# Interface mutations in a minibinder against a thioesterase-like protein

A binder at this site had to cover methionine, isoleucine and phenylalanine side chains while accommodating charged residues and exposed backbone groups among them. The target was a fluoroacetyl-CoA-specific thioesterase-like domain-containing protein from Eubacteriales, and the binder was a three-helix design of 70 residues.

Target sequence: MEPGMTHTMSMTVEPQMTASSMKSGALAVFATPIMIAMMENVCMECVAPSLPEGQSTVGTLVNVTHEAPTPVGAEVRFSCTLREVDRRRLVFDVVAEDGMGVIGRGIHERFIVDSEKFEQKCRERGM

Starting binder: SNASSVSLAFVKNLFLSFYYRIEMRGGDKDFARSVVGSLEAYKAVFGAKSEENREAFEEDIEIIKRRYLS

Co-folded model of the target and the binder:
Amino acid sequence: MEPGMTHTMSMTVEPQMTASSMKSGALAVFATPIMIAMMENVCMECVAPSLPEGQSTVGTLVNVTHEAPTPVGAEVRFSCTLREVDRRRLVFDVVAEDGMGVIGRGIHERFIVDSEKFEQKCRERGM
Amino acid sequence: SNASSVSLAFVKNLFLSFYYRIEMRGGDKDFARSVVGSLEAYKAVFGAKSEENREAFEEDIEIIKRRYLS
Repeated sequence: MEPGMTHTMSMTVEPQMTASSMKSGALAVFATPIMIAMMENVCMECVAPSLPEGQSTVGTLVNVTHEAPTPVGAEVRFSCTLREVDRRRLVFDVVAEDGMGVIGRGIHERFIVDSEKFEQKCRERGM
Repeated sequence: SNASSVSLAFVKNLFLSFYYRIEMRGGDKDFARSVVGSLEAYKAVFGAKSEENREAFEEDIEIIKRRYLS
């Protein structure tokens, strides 16, 4: 795992992915929460193959802008670049683009965890 | 990308990421409520065509409610 690694994912905007359908806005355009989720997903997928078995990452920071609207039926591409590896802390540049250009960008941070141990901690209190 | 298999792995990872964020905020109930709202919205979108994803979101929502909002 080295700085400079990249990954890309795509999706087509479906009616249920709009701000109005998600009650996150009044407009029938691609919802910011979905853009953010896919930005996290592309970063997770970027580094997953480089992790030892039993490790994964958790998202710790999302600092992005949603800069342009995208209609239902358009394709959105999500790209990341691993900018920094600092022990278990990972820093990514993230970009989302449609056919008209960049629709969102910013920084995402993830933290490497032991998946099984971390899941156990999630379940111990009240399970 | 392979949306179906990646989508379930992402759904599980998204829960762990939200759990981590709630814990970093000291188990704040208002933040935990906002996480439930987000997971409900994500269930409606990412669970629409995948029973497996929908069930995973439902389980995740119940865990958060029980742990932080009971």

All structures and binding effects described here were computed, not measured. Each step introduced mutations into the template, the best binder up to that point.

## 1. F10Y + Y42I

F10Y + Y42I scored below the starting design and was dropped. In binder helix 1, F10 had packed against target E40, N41 and M44; tyrosine hydrogen-bonded to the backbone of target A37 but lost the E40 contact. In helix 2, isoleucine kept contact with target A37 but gave up Y42's contacts with target P33 and I34, including a backbone hydrogen bond. Either mutation could have been responsible.

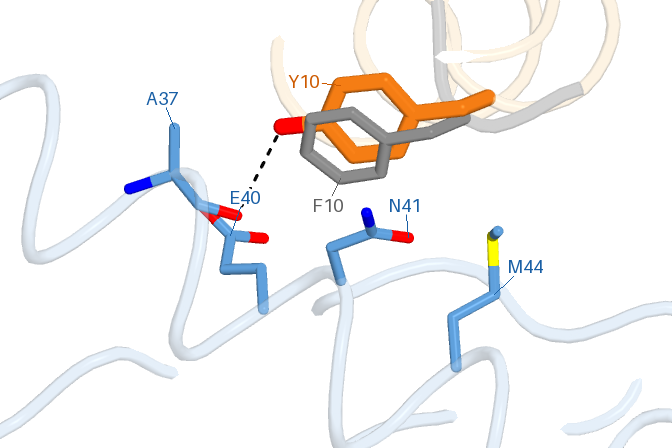
Binder F10Y, with the old side chain in gray, the new one in orange, and target A37, E40, N41 and M44 in blue. In every panel, a dashed line is a polar contact in that particular model; a bond that most other predictions lack is treated as absent in the text.

## 2. S1D + R21W

Computed binding went down sharply with S1D + R21W, and the variant could not be placed reliably on the target. Binder S1 had only grazed target M9, whereas R21 in helix 1 had formed a salt bridge with target E40 and a hydrogen bond to the target G59 backbone. Replacing that arginine with a bulky, neutral ring was the likelier cause.

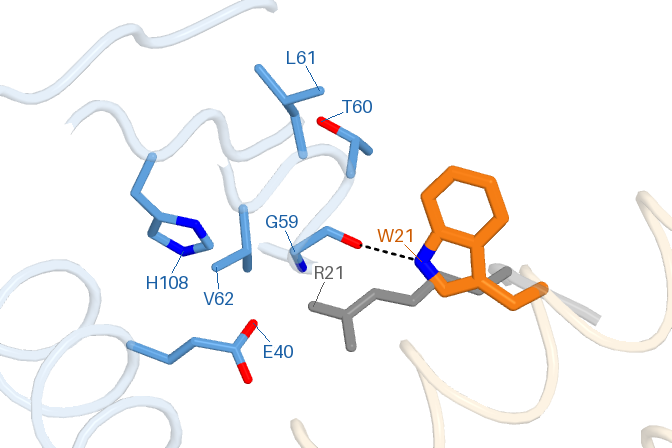
Binder R21W with target E40, G59, T60 and H108.

## 3. V6R

V6R alone scored far below the template and left the binding geometry uncertain. Binder V6, in the N-terminal loop, had made only marginal contact with target N41, so lost contacts did not explain the drop. Arginine's length or charge may have been hard to accommodate.

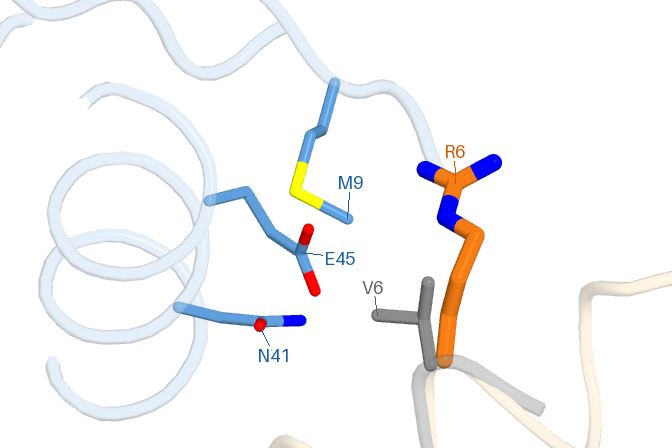
Binder V6R, laid onto the earlier design's pose, near target M9, N41 and E45.

## 4. L16M + Y19F

With L16M + Y19F, computed binding went up, and the variant became the template. Both helix 1 positions faced the target's C-terminal helix. Binder M16 retained leucine's contacts with target F118 and E119 and also reached C122, while binder F19 added target K121 to F118 and C122. Binder R67 lost its hold on target C122 and R125. A flexible thioether and a less polar ring plausibly fitted this patch better, though their contributions were not separated.

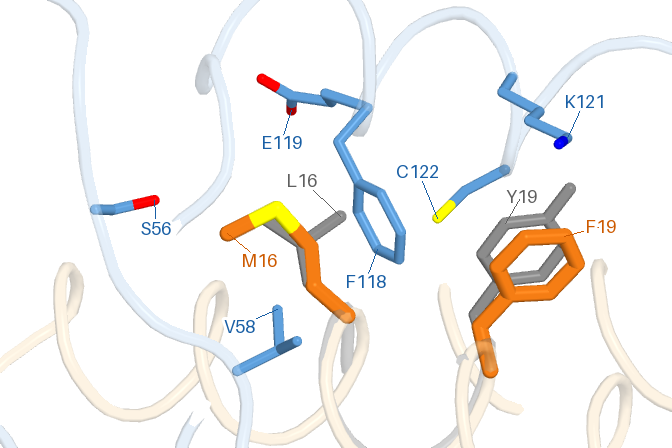
Binder L16M + Y19F with target F118, E119, K121 and C122.

## 5. N2S + M16L

N2S + M16L scored below the new template. In the binder's N-terminal loop, serine lost N2's faint contacts with target S10, M11 and T12. Leucine at position 16 still met target F118 and E119 but no longer C122, suggesting that methionine had contributed to the preceding gain.

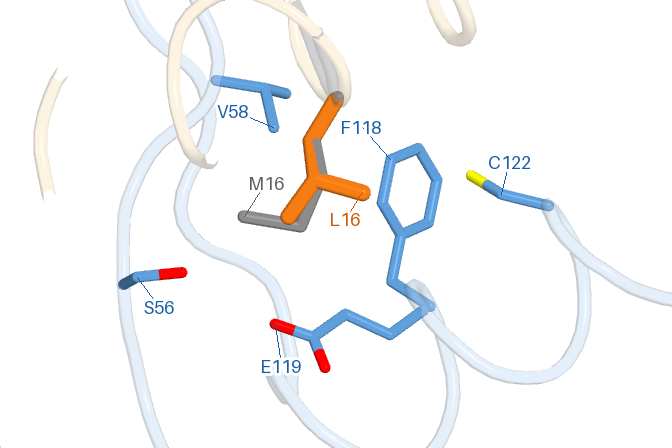
Binder M16L beside target F118, E119 and C122.

## 6. R67E

R67E sent computed binding down. Binder R67, in helix 3, had only brushed the target's C-terminal residues. Glutamate formed a salt bridge with target R125, while binder F19 lost contact with target K121. A new charge pair was not enough, perhaps because exposed charges are already well solvated by water.

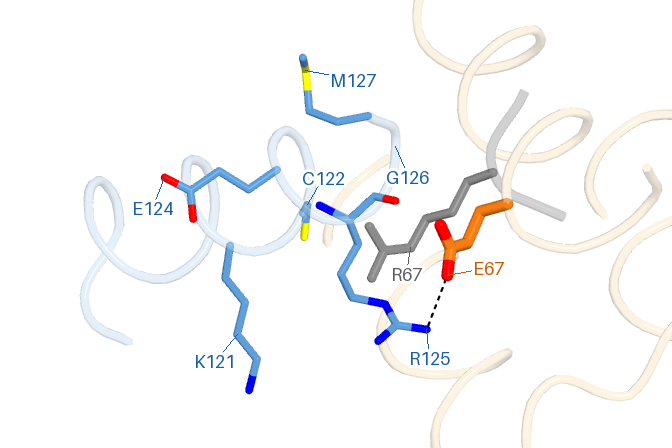
Binder R67E near target K121, C122, E124 and R125.

## 7. M16L + I63V

The M16L + I63V variant scored below the template. This time leucine kept contact with target F118, E119 and C122, although binder F19 lost target K121. In helix 3, the shorter valine scarcely reached target R123, against which I63 had rested. Both declines involving M16L pointed to a preference for methionine, but neither isolated it, and the C122 contact could not explain both.

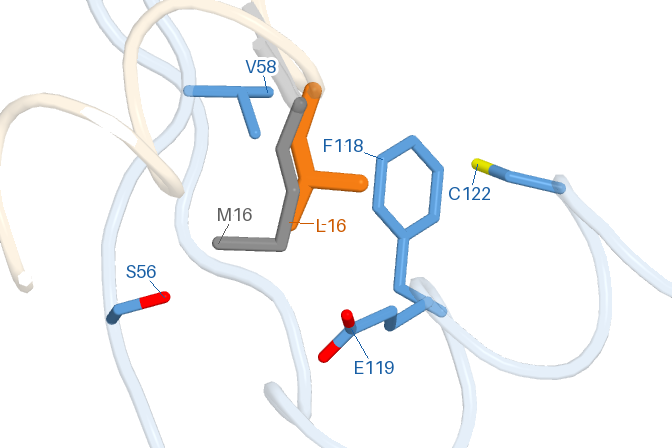
Binder M16L with target V58, F118, E119 and C122.

## 8. F19L + Y20H

F19L + Y20H brought computed binding down steeply. Binder L19 kept target C122 but lost F118 and K121, and binder H20 kept target T60 and F118 but lost V58. Binder N13 also lost its hydrogen bonds to target R110 and the T57 backbone. A new salt bridge from binder E23 to target R125 did not compensate. The smaller side chains may have unsettled helix 1.

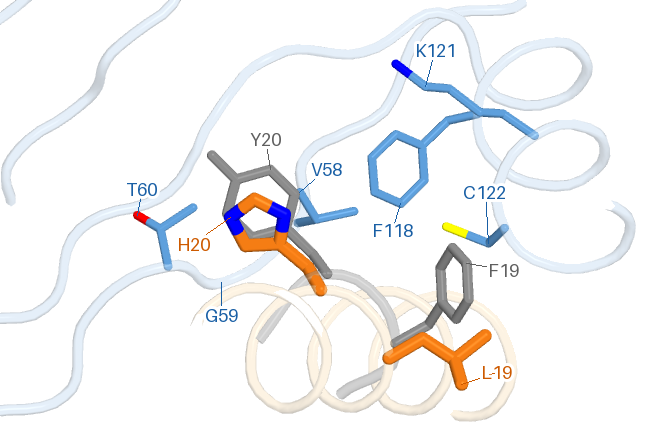
Binder F19L + Y20H with target V58, T60, F118, K121 and C122.

## 9. F10Y + Y20M

F10Y + Y20M scored far below the template. Binder Y10 again hydrogen-bonded to the target A37 backbone, while packing against target A37 and E40 disappeared. Binder M20 touched target V58 and F118 but not T60, and binder F19 lost target K121. Together with step 8, this suggested that position 20 needed a large aromatic ring, although neither step changed it alone.

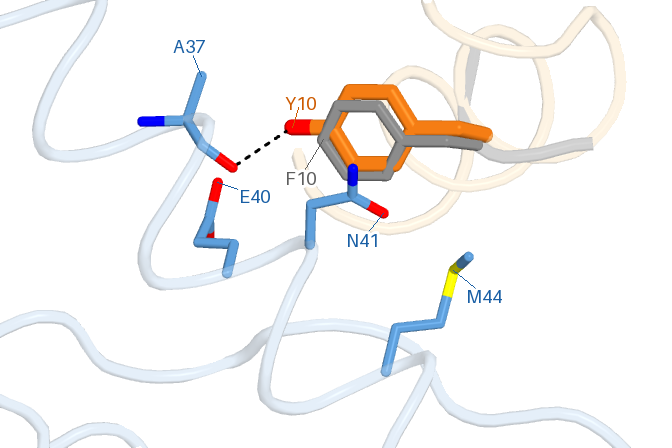
Binder F10Y among target A37, E40, N41 and M44.

## 10. Y20F + K49E

Computed binding went down with Y20F + K49E. Phenylalanine preserved the ring's contacts with target V58, T60 and F118. In the loop after helix 2, K49E removed a salt bridge with target E14 and may have introduced repulsion. The charge reversal was the more visible change, but a role for the Y20 hydroxyl could not be excluded.

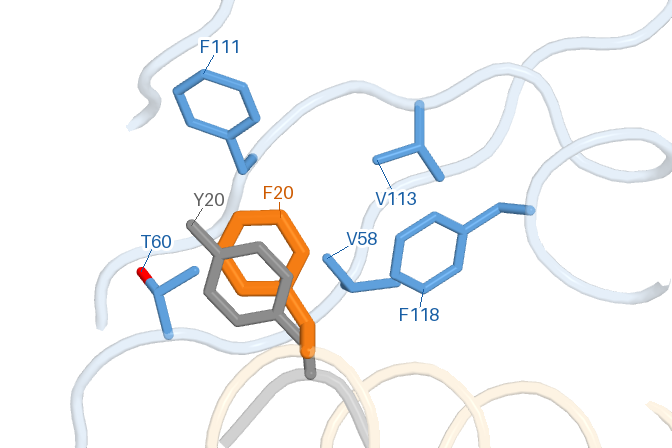
Binder Y20F with target V58, T60 and F118.

## 11. S38D

S38D scored above the template and was carried forward. Serine in helix 2 had made no consistent target contact, and aspartate only grazed target P33. Meanwhile, binder V45 lost target M22, and binder K49 lost its salt bridge with target E14. The contacts did not explain the gain.

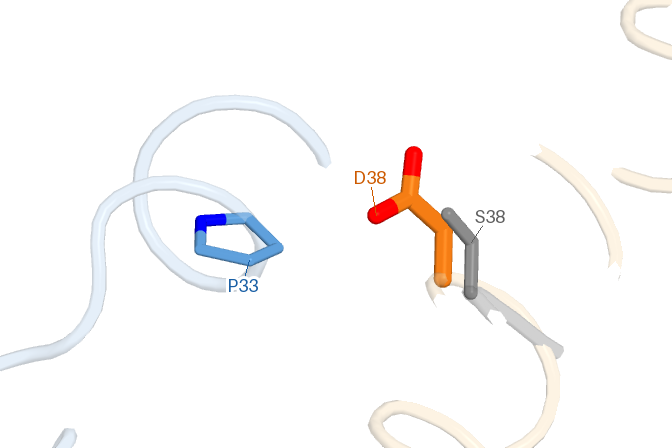
Binder S38D beside target P33.

## 12. F10Y + D38E

After F10Y + D38E, computed binding went far down. Binder Y10 kept all of phenylalanine's packing partners and added the hydrogen bond to the target A37 backbone. Binder E38 lost the slight contact with target P33, and the bridge from binder K49 to target E14 returned. These changes did not account for so large a decline, although every variant carrying F10Y had fared poorly, possibly because partly burying a hydroxyl cost more than its hydrogen bond repaid.

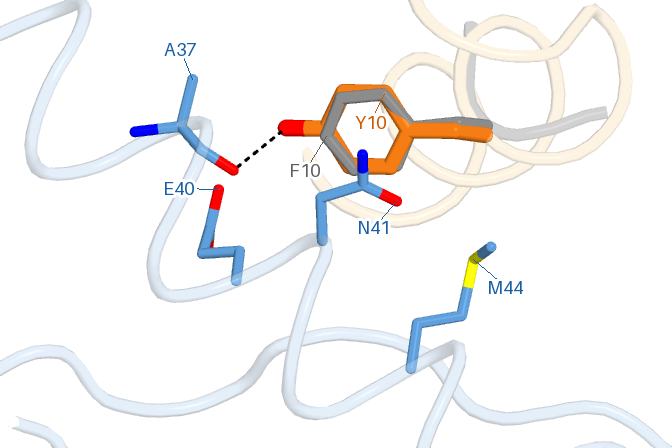
Binder F10Y next to target A37, E40, N41 and M44.

## 13. R67E

R67E, now in the D38 background, scored below the template. Arginine's hydrogen bond to the target C122 backbone gave way to glancing contacts with target R125 and G126. Binder F10 lost target A37 and binder Y20 lost target V58, while polar contacts to target S10 and E14 appeared. Glutamate was thus disfavored with or without a salt bridge to target R125, and the contacts offered no shared explanation.

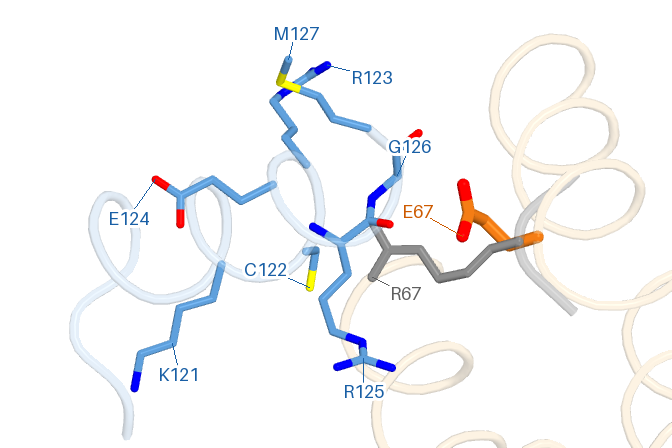
Binder R67E with target C122, R125 and G126.

## 14. Y42I + Y68F

Y42I + Y68F sent computed binding up and became the template. Binder I42 packed against target I34 and A37, giving up tyrosine's packing and hydrogen bond at target P33, against which binder D38 now rested. Position 68 in helix 3 had no persistent target contact before or after. Isoleucine plausibly suited this nonpolar patch, and its different result in step 1 may have reflected F10Y or the absence of D38. An indirect benefit from Y68F also remained possible.

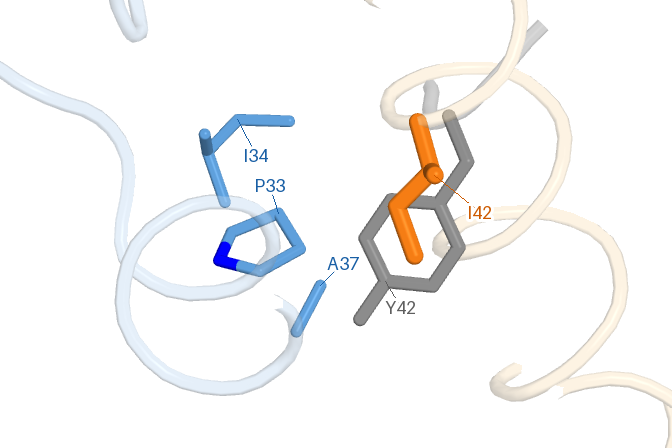
Binder Y42I with target P33, I34 and A37.

## 15. A3W + R21T

A3W + R21T scored far below the template. In the N-terminal loop, binder W3 added target M17 to alanine's contacts with M11 and M38 but lost the backbone hydrogen bond with target S10. Binder T21 kept only target T60, losing the E40 salt bridge and G59 hydrogen bond. As in step 2, a large drop accompanied the removal of R21, suggesting that its reach and charge mattered, though A3W could have contributed.

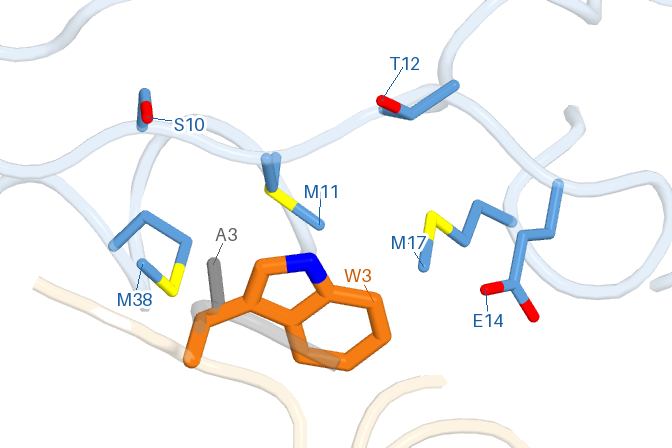
Binder A3W with target S10, M11, M17 and M38.

## 16. F15A

F15A scored about level with the template, which was retained. Shortening this helix 1 side chain removed its packing against target C122 and R123, and binder D60 and I63 also disengaged from R123. Binder S4 gained a hydrogen bond to target E14, and binder F10 regained target E40. Either the lost contacts contributed little or these gains offset them.

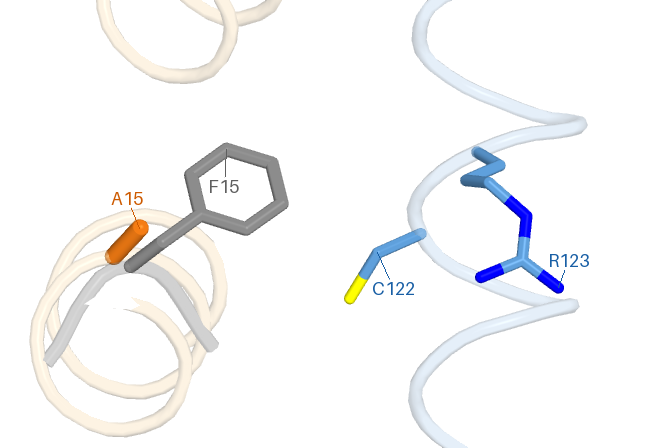
Binder F15A near target C122 and R123.

## Final design

The best design came from step 14, carried L16M + Y19F + S38D + Y42I + Y68F, and scored far above the start, with a confidently predicted interface.

Final binder: SNASSVSLAFVKNLFMSFFYRIEMRGGDKDFARSVVGDLEAIKAVFGAKSEENREAFEEDIEIIKRRFLS

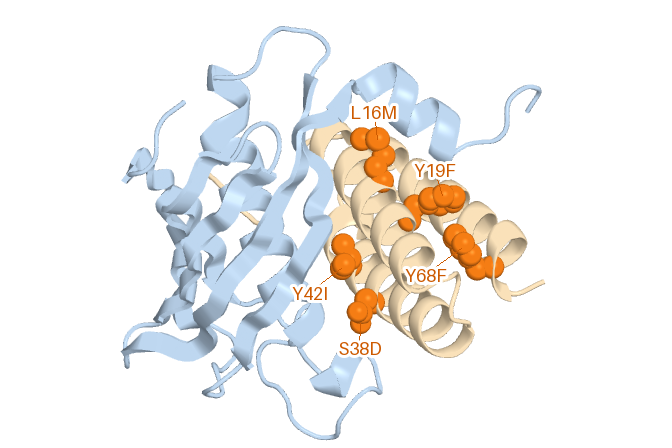
The final complex, with the target in pale blue, the binder in pale orange, and side chains differing from the start as orange spheres.

## What the predictions favored

Binder helix 1 carried much of the interface. The predictions favored phenylalanine at position 10 against target N41 and M44, methionine at 16 and phenylalanine at 19 against the target's C-terminal helix, and tyrosine at 20 against target T60 and F118. Binder N13, S17 and R21 supplied hydrogen bonds to the target backbone at T57 and G59, and R21 also paired with target E40.

In helix 2, nonpolar I42, V45 and F46 covered the patch around target I34, and aspartate was preferred to serine at position 38. Binder F15 appeared dispensable.

Single mutations argued against arginine at binder position 6 and glutamate at 67. Paired mutations argued, less directly, against tyrosine at 10, smaller side chains at 19 and 20, replacing R21, and reversing the charge of K49. An added hydrogen bond or salt bridge did not by itself ensure better computed binding.